# A nanobody against a Lactiplantibacillus PTS EIIA protein

The target was the PTS EIIA type-1 domain-containing protein from Lactiplantibacillus.

Target sequence: MFKLSAPVRGHHVTLSNDSALLLAIHPTDLAIYAPLNGEIVALTSNSARIIGLDGQLYRLALTDPNGNFEWQVRIGDSVSPISLLGTLRQNLSKAAIVTCEQISVQATKVEHQSYAFNY

Starting nanobody, numbered sequentially along the chain: QVQLVESGGGSVQAGGSLRLSCAASGTDLSYYQVGWFRQAPGKEREGVAALIPSLGYTYYADSVKGRFTVSLDNAKNTVYLQMNSLKPEDTALYYCAAGRTLSRRLSNLDIYDYWGQGTQVTVSA

Structure prediction before any mutation:
Amino acid sequence: MFKLSAPVRGHHVTLSNDSALLLAIHPTDLAIYAPLNGEIVALTSNSARIIGLDGQLYRLALTDPNGNFEWQVRIGDSVSPISLLGTLRQNLSKAAIVTCEQISVQATKVEHQSYAFNY
Amino acid sequence: QVQLVESGGGSVQAGGSLRLSCAASGTDLSYYQVGWFRQAPGKEREGVAALIPSLGYTYYADSVKGRFTVSLDNAKNTVYLQMNSLKPEDTALYYCAAGRTLSRRLSNLDIYDYWGQGTQVTVSA
């Protein structure tokens, strides 16, 4: 697994080695960049899924009660850490957090299957 | 200065309910992982539930799933543990704890920097 780039400026949250998250950031800026080289395979108002060059699937997500991404990319776009993906809305709560994790296609108790998986 | 104060403990008959509160001062709990722990006499302290408010993630010990619910009231900066269908084996001193490191394992006590003094829960048969 290669190192991810920070997708947004902000305060990094410490993660224990048992965490499913690869990074977590409380943002201080609005511009969102890709955390790795890859291809956009799904977009929602609060998440993007990216298949990396390593063939693994990654989820970039915003958690905030009123916040979302305003995307400037489309499904199928090739992206890199210098690619602007979009922006965060300006009225985020103080505790807003941007995360990236490697995700599995295996079903879980509460998993919602996404049409974006093209394995 | 961060302080955590538990309340809501007491005695109840089996099948009853209690709601524990953990009021925080000196910080905003929405930036933290908050955990509930319990310790019965002669036993090790064990994780009961955890909440990551910023992510909306919750974790529960298998022994309490479906019976206990953890939640946060942001306005009161207070985390609750709603305990339903209580059993005698739930009898313990209950602690809340908060830390800025995120973990999905209830057994990972090392991530918690601040601990309350505890509130006693006694469940009689």
């Amino acid at each position: 697994m290669f190192k991810l780039s920070a997708p947004v400026r902000g305060h990094h949250v410490t993660l224990s080695n048992d965490s499913a998250l690869l990074l977590a950031i409380h943002p201080t800026d609005l511009a969102i960049y890709a955390p790795l080289n890859g291809e956009i395979v799904a977009l929602t108002s609060n998440s993007a899924r990216i298949i990396g060059l390593d063939g693994q699937l990654y989820r970039l997500a915003l958690t905030d009660p009123n916040g979302n991404f305003e995307w400037q990319v489309r499904i199928g776009d090739s992206v890199s850490p210098i690619s602007l993906l979009g922006t965060l809305r300006q009225n985020l709560s103080k505790a807003a957090i941007v995360t990236c994790e490697q995700i599995s296609v295996q079903a879980t108790k509460v998993e919602h299957q996404s049409y974006a998986f093209n394995y | 200065q961060v302080q955590l104060v538990e309340s809501g403990g007491g005695s109840v008959q089996a099948g009853g309910s209690l709601r524990l509160s953990c009021a925080a001062s000196g910080t905003d709990l929405s930036y933290y992982q908050v955990g509930w722990f319990r310790q019965a006499p002669g036993k090790e302290r064990e994780g009961v539930a955890a909440l990551i408010p910023s992510l909306g993630y919750t974790y529960y010990a298998d022994s309490v799933k479906g019976r206990f619910t953890v939640s946060l009231d942001n306005a009161k900066n207070t985390v609750y543990l709603q305990m339903n269908s209580l059993k005698p084996e739930d009898t313990a001193l209950y602690y809340c704890a908060a830390g800025r490191t995120l973990s999905r394992r209830l057994s990972n006590l090392d991530i918690y920097d601040y601990w309350g003094q505890g509130t006693q829960v006694t469940v009689s048969a």

All structures and outcomes described here were predicted by computer, and none has been tested in the laboratory.

## Step 1: L55V

With L55V, in the binder's CDR2, the modelled interface deteriorated sharply relative to the starting design, which served as the first reference (the best design so far). Leu55 had rested against Ile97 on a target strand, whereas the valine variant could not be placed reliably on the target. Valine is also hydrophobic, but it is shorter and branches next to the backbone, so it may have lacked the reach for this contact. Leucine was kept.

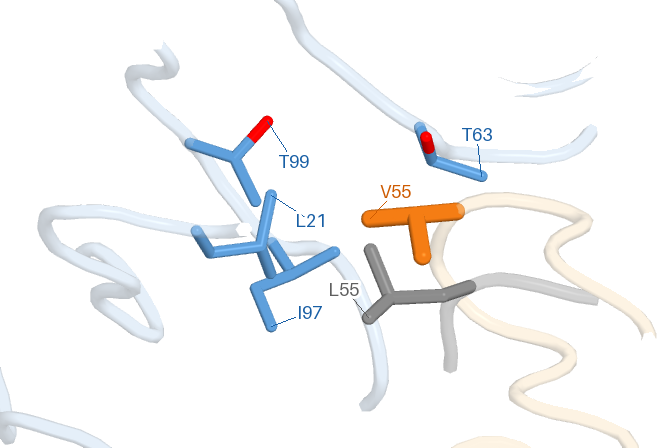
L55V near target Leu21, Thr63, Ile97 and Thr99, with the old side chain in gray, the new one in orange and target residues in blue. The close-ups each come from a single predicted structure, whose polar contacts are dashed; the text follows the consensus of the predictions, so the two can differ.

## Step 2: L102S

The CDR3 replacement L102S was predicted to impair binding severely. Binder Leu102 had lain against Val13 and Leu15 in a target loop, while its backbone formed hydrogen bonds with the backbone of target Thr14 and Ser16. With serine, no dependable binding arrangement emerged. Serine could in principle make the same backbone bonds, which suggests that they needed a nonpolar side chain to hold them in place. The reference was unchanged.

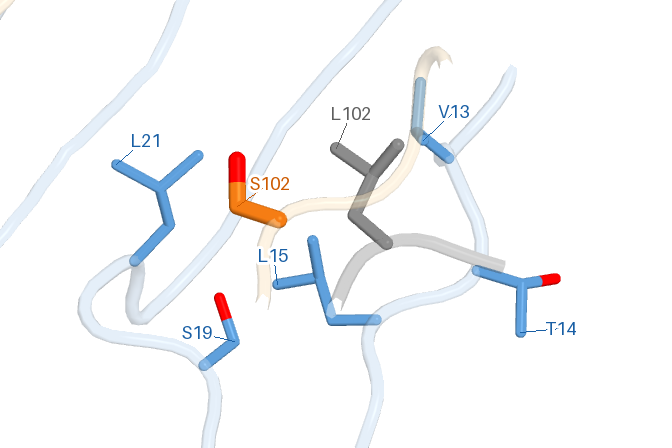
L102S beside target Val13, Thr14, Leu15, Ser19 and Leu21.

## Step 3: T101L

Computed binding went down steeply with T101L, also in CDR3. The binder's Thr101 had fitted against target Thr14, Leu15 and Ser16, and the leucine variant had no well-defined position on the target. A longer side chain may have been hard to accommodate where the two loops ran so close together, or threonine's branching may have helped keep the backbone extended. Threonine stayed.

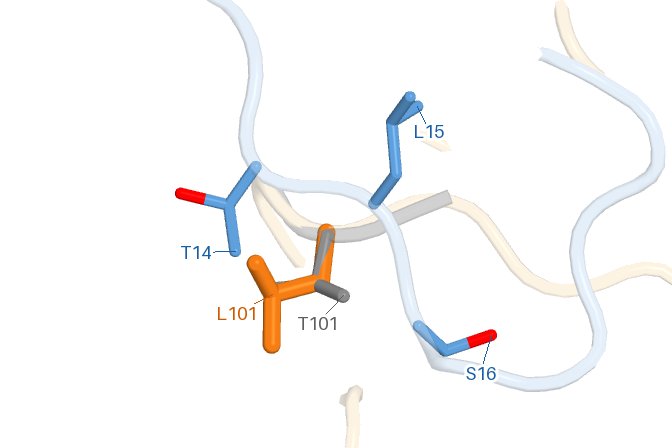
T101L laid onto the reference pose, near target Thr14, Leu15 and Ser16.

## Step 4: S30A/Y31R

The paired CDR1 replacements S30A/Y31R were predicted to improve binding, and the variant became the reference. Binder residue 30 only grazed target Ala95, whether as serine or as alanine. Binder Tyr31 had contacted target His26, Lys94 and Ala95 and formed a hydrogen bond to the Lys94 backbone. Arg31 kept the His26 contact and the hydrogen bond but no longer lay against Lys94 or Ala95, and the nanobody shifted on the target.

Arginine's long, flexible side chain is well suited to reaching a backbone carbonyl, and it may have allowed a more comfortable seating. The contacts alone did not explain the gain, however, and neither replacement could be credited separately.

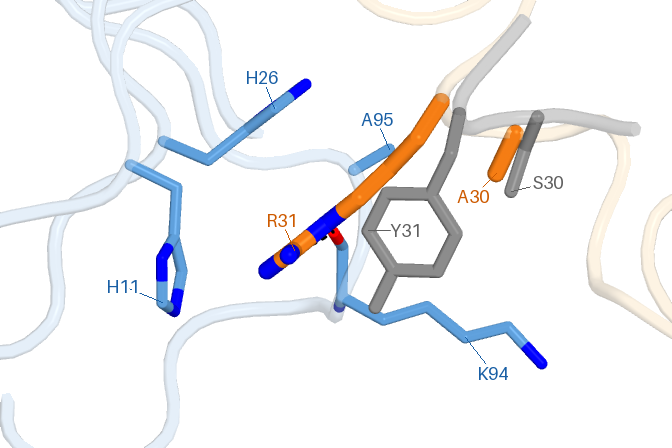
S30A/Y31R with target His11, His26, Lys94 and Ala95.

## Step 5: N108W

N108W, in CDR3, was predicted to be very harmful. In the reference, binder Asn108 had formed a hydrogen bond with target Asp18; with tryptophan, the geometry of the whole complex became uncertain. A small amide can donate a hydrogen bond to a carboxylate while taking up little room. The bulky indole probably could not do so from the same position, and the replacement was dropped.

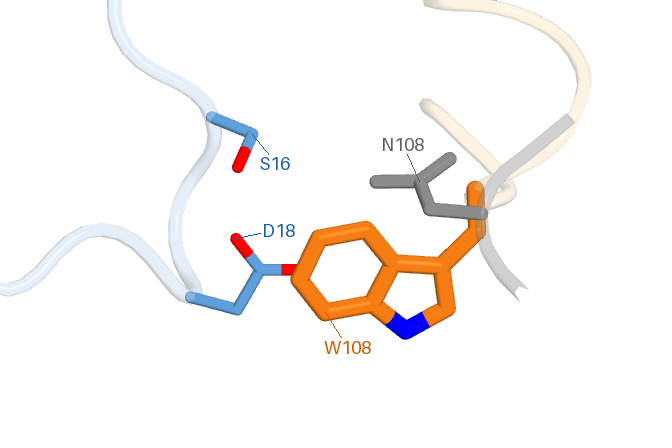
N108W superimposed on the reference pose, beside target Ser16 and Asp18.

## Step 6: Y57A

The modelled interface improved with Y57A in CDR2, and this replacement was carried forward. Binder Tyr57 had leaned on target His112, whereas Ala57 made no persistent contact with the target. Losing a contact does not by itself explain a gain. One possibility is that the large ring, by touching a residue outside the main site, had hindered the fit of the other loops.

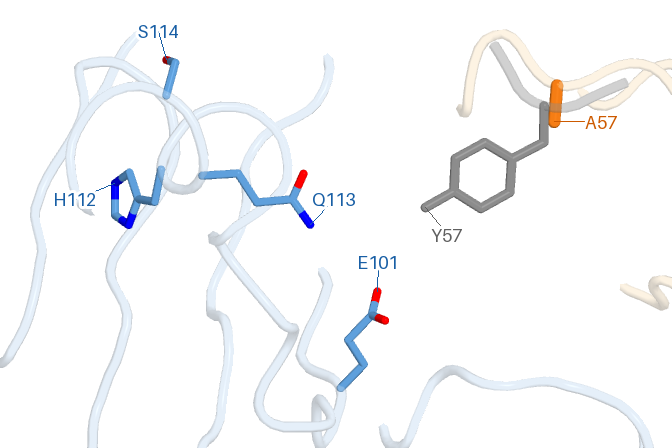
Y57A with target Glu101, His112, Gln113 and Ser114.

## Step 7: L102F

Computed binding went up with the CDR3 replacement L102F, giving a new reference. Like leucine, binder Phe102 touched target Val13 and Leu15 and paired its backbone with that of Thr14 and Ser16, although a further hydrogen bond to Ser16 was no longer seen. The ring also reached target Ile97. Elsewhere, binder Leu55 gained a contact with target Leu21, and binder Asn108 gained a hydrogen bond to target Ser16.

The larger nonpolar side chain appeared to fill the hydrophobic patch between the target's loop and strand more completely. That reading also fitted the earlier loss with the small, polar serine.

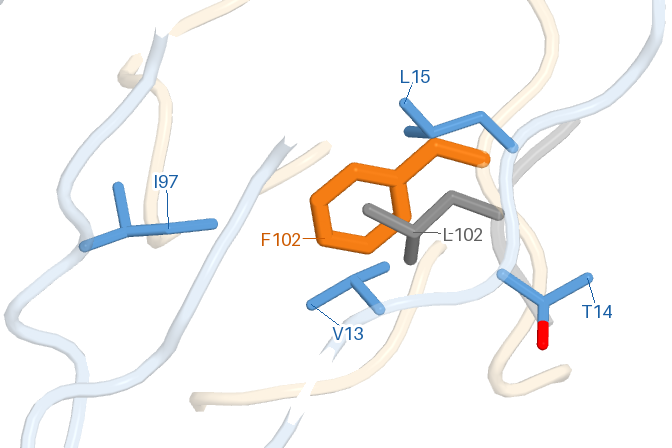
L102F among target Val13, Thr14, Leu15 and Ile97.

## Step 8: R31Y/S54V

R31Y/S54V, which restored the CDR1 tyrosine and placed valine in CDR2, was predicted to impair binding greatly. Binder Arg31 had engaged target His26 and the backbone of Lys94, while binder Ser54 had sat against target Ala95 and Ile97. The double variant yielded no trustworthy model of the complex. Since tyrosine had been compatible with a defined interface in the starting design, crowding by valine was a plausible cause, but the two effects were not separated. Neither replacement was retained.

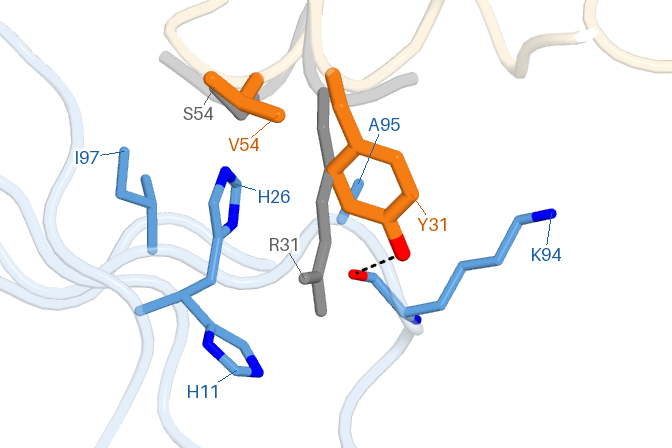
R31Y/S54V with target His11, His26, Lys94, Ala95 and Ile97.

## Step 9: T58Y/T101Y

Introducing tyrosines into CDR2 and CDR3 through T58Y/T101Y made the modelled interface deteriorate badly. Binder Thr58 had had no lasting contact with the target, whereas Thr101 had nestled against target Thr14, Leu15 and Ser16. The variant's placement was too uncertain for new contacts to be assigned. Excess bulk at position 101 would agree with the T101L result, although a contribution from position 58 could not be excluded. The reference stood.

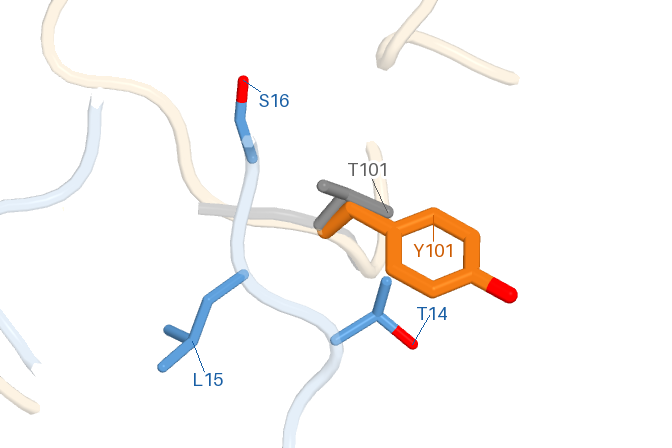
T101Y from the double variant, overlaid on the reference pose near target Thr14, Leu15 and Ser16.

## Step 10: S103H

The replacement S103H in CDR3 was predicted to be strongly harmful and was discarded. Binder Ser103 had formed a hydrogen bond with target Asp18; histidine instead lay against target Ser16 and bonded to it. The effects spread to other positions. Binder Arg104 gained a contact with target Leu21 but lost the hydrogen bond from its own backbone to Asp18. Binder Leu55 lost its contact with Leu21, and binder Asn108 lost its bond to Ser16.

The imidazole thus seemed to make its new interactions at the expense of a network into which the small hydroxyl had fitted neatly.

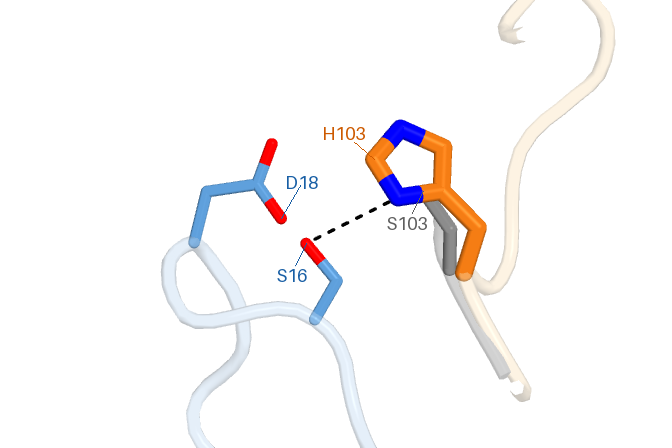
S103H next to target Ser16 and Asp18.

## Step 11: F102Y/R104Y

Computed binding fell far below the reference with the CDR3 pair F102Y/R104Y. Binder Phe102 had occupied the patch formed by target Val13, Leu15 and Ile97, and binder Arg104 had touched target Ala20 and formed hydrogen bonds with Asp18. With tyrosines at both positions, the nanobody found no settled orientation.

A hydroxyl at position 102 might have been costly to bury among nonpolar groups, and a rigid ring at 104 might have failed to reproduce arginine's bond to the target backbone. Either could have been responsible, and both were left behind.

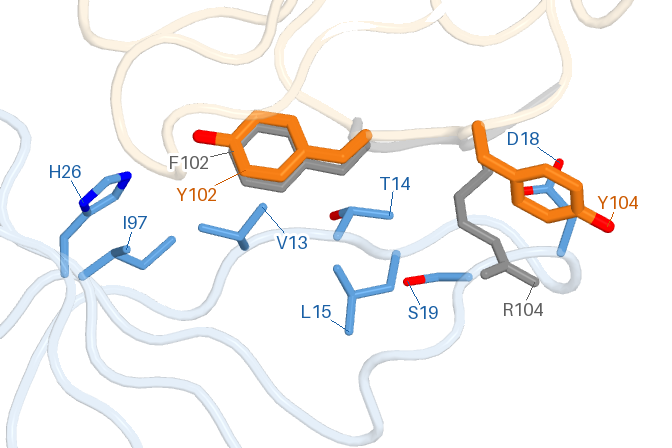
F102Y/R104Y laid onto the reference pose, with target Val13, Thr14, Leu15, Asp18, Ser19, His26 and Ile97.

## Step 12: A30Y

With A30Y in CDR1, the modelled interface deteriorated greatly. Binder Ala30 had by this stage been in contact with target Lys94, and tyrosine touched both Lys94 and Ala95. These contacts offered no clear reason for so large a loss, but they showed that touching more of the target need not produce a better design. Alanine remained.

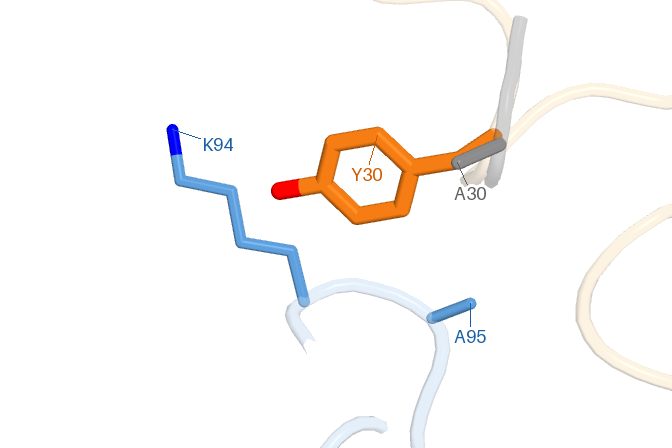
A30Y alongside target Lys94 and Ala95.

## Step 13: S54G

Removing a CDR2 side chain through S54G was predicted to be highly harmful. Binder Ser54 had fitted against target Ala95 and Ile97, whereas glycine only brushed these residues and target Thr63. In CDR1, binder Asp28 also ceased to rest against target Lys94. Glycine probably left a gap over the target strand, and its extra backbone freedom may have loosened the loop. The reference kept its serine.

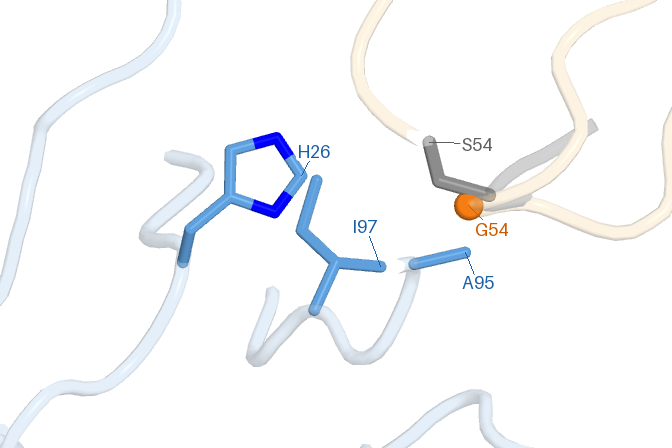
S54G near target His26, Ala95 and Ile97.

## Step 14: T101Y/N108L

The CDR3 combination T101Y/N108L sent computed binding sharply down and was not adopted. Binder Thr101 had lain along target Thr14, Leu15 and Ser16, and binder Asn108 had formed a hydrogen bond with that same Ser16. No reliable complex was obtained for the variant. Leucine's side chain cannot form hydrogen bonds, and tyrosine may have crowded the target loop, but their shares of the loss remained unknown.

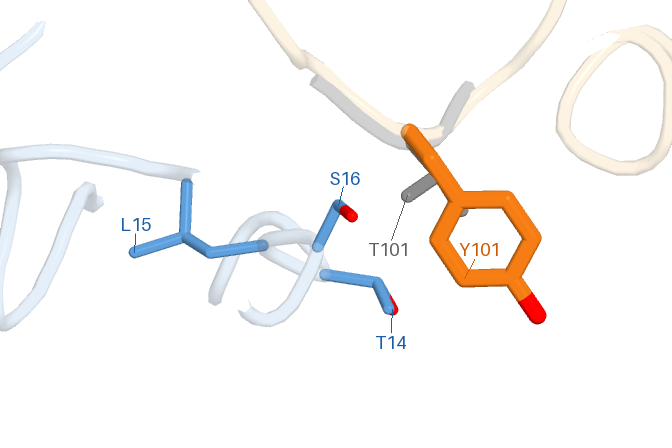
T101Y from this variant, superimposed on the reference pose beside target Thr14, Leu15 and Ser16.

## Step 15: S54T

S54T, which added a methyl group in CDR2, was predicted to impair binding severely. Binder Thr54 kept serine's contacts with target Ala95 and Ile97 and also touched target His26, so no missing contact accounted for the result. Taken with the glycine variant and the valine-containing pair, it suggested a narrow tolerance for size and shape, in which even a hydroxyl-bearing residue fitted poorly once branched. Ser54 was retained.

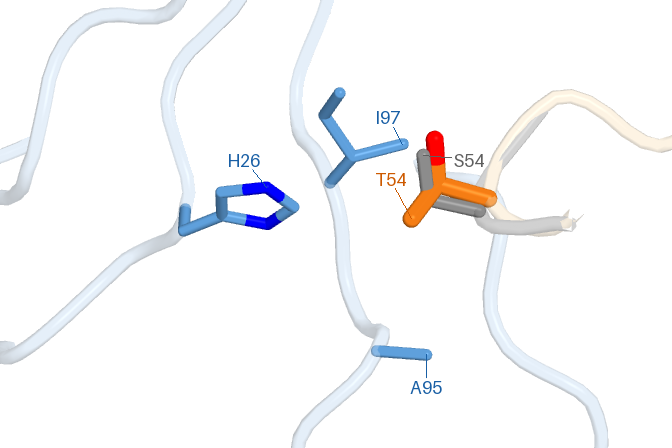
S54T with target His26, Ala95 and Ile97.

## Step 16: F102T/N108H

A large deterioration of the modelled interface followed F102T/N108H in CDR3, leaving the reference in place. Binder Phe102 had spanned target Val13, Leu15 and Ile97, and binder Asn108 had bonded to target Ser16. How the variant would sit on the target could not be established. Threonine was probably too small and polar for the hydrophobic patch, as serine had appeared to be, though histidine at position 108 may have added to the damage.

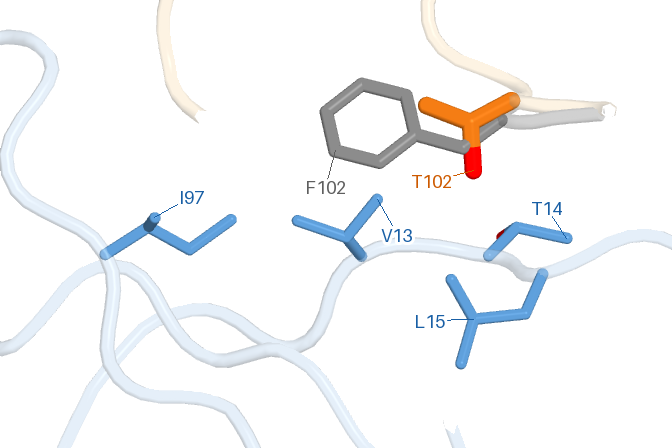
F102T overlaid on the reference pose, among target Val13, Thr14, Leu15 and Ile97.

## The final design: S30A/Y31R/Y57A/L102F

The best design overall was the reference established in step 7, carrying S30A/Y31R/Y57A/L102F. Its computed binding was far better than that of the starting nanobody, and its interface was predicted with confidence.

Final sequence: QVQLVESGGGSVQAGGSLRLSCAASGTDLARYQVGWFRQAPGKEREGVAALIPSLGATYYADSVKGRFTVSLDNAKNTVYLQMNSLKPEDTALYYCAAGRTFSRRLSNLDIYDYWGQGTQVTVSA

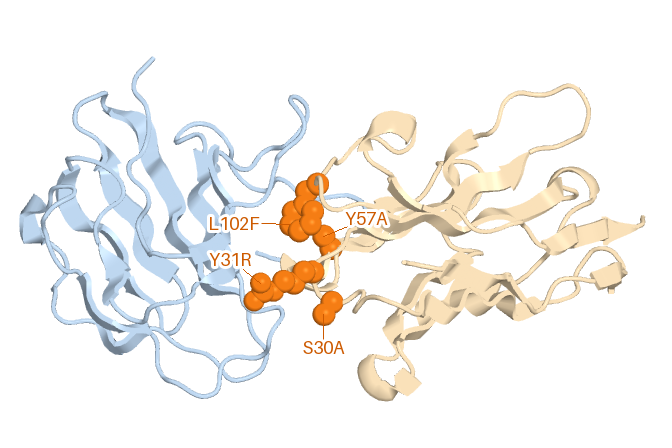
The whole final complex, with the target in pale blue, the binder in pale orange and the side chains that differ from the start as orange spheres.

## What the predictions favored for this target

The predictions favored a CDR3 lying closely along the target loop from Val13 to Ala20. At its center, binder position 102 called for a large nonpolar side chain. Phenylalanine was the best of those tried, covering target Val13, Leu15 and Ile97 while its backbone paired with Thr14 and Ser16. Around it, compact polar residues were preferred on the binder: Thr101 against the loop, Ser103 bonded to target Asp18 and Asn108 bonded to target Ser16. Binder Arg104 and Arg105 also engaged Asp18, although neither was varied alone.

In CDR2, the models preferred serine at position 54, against target Ala95 and Ile97, and the full length of leucine at 55, against target Leu21 and Ile97. Alanine did better than tyrosine at binder position 57. In CDR1, Ala30 and Arg31 were favored as a pair, with the arginine reaching target His26 and the Lys94 backbone, while binder Asp28 formed a salt bridge with Lys94.

The predictions argued against bulky replacements at binder positions 30, 101, 103 and 108, small polar residues at 102, a shorter side chain at 55, and either removing or branching the side chain at 54. Among the single replacements, added bulk was predicted to help only at position 102, where a nonpolar ring met a nonpolar patch on the target.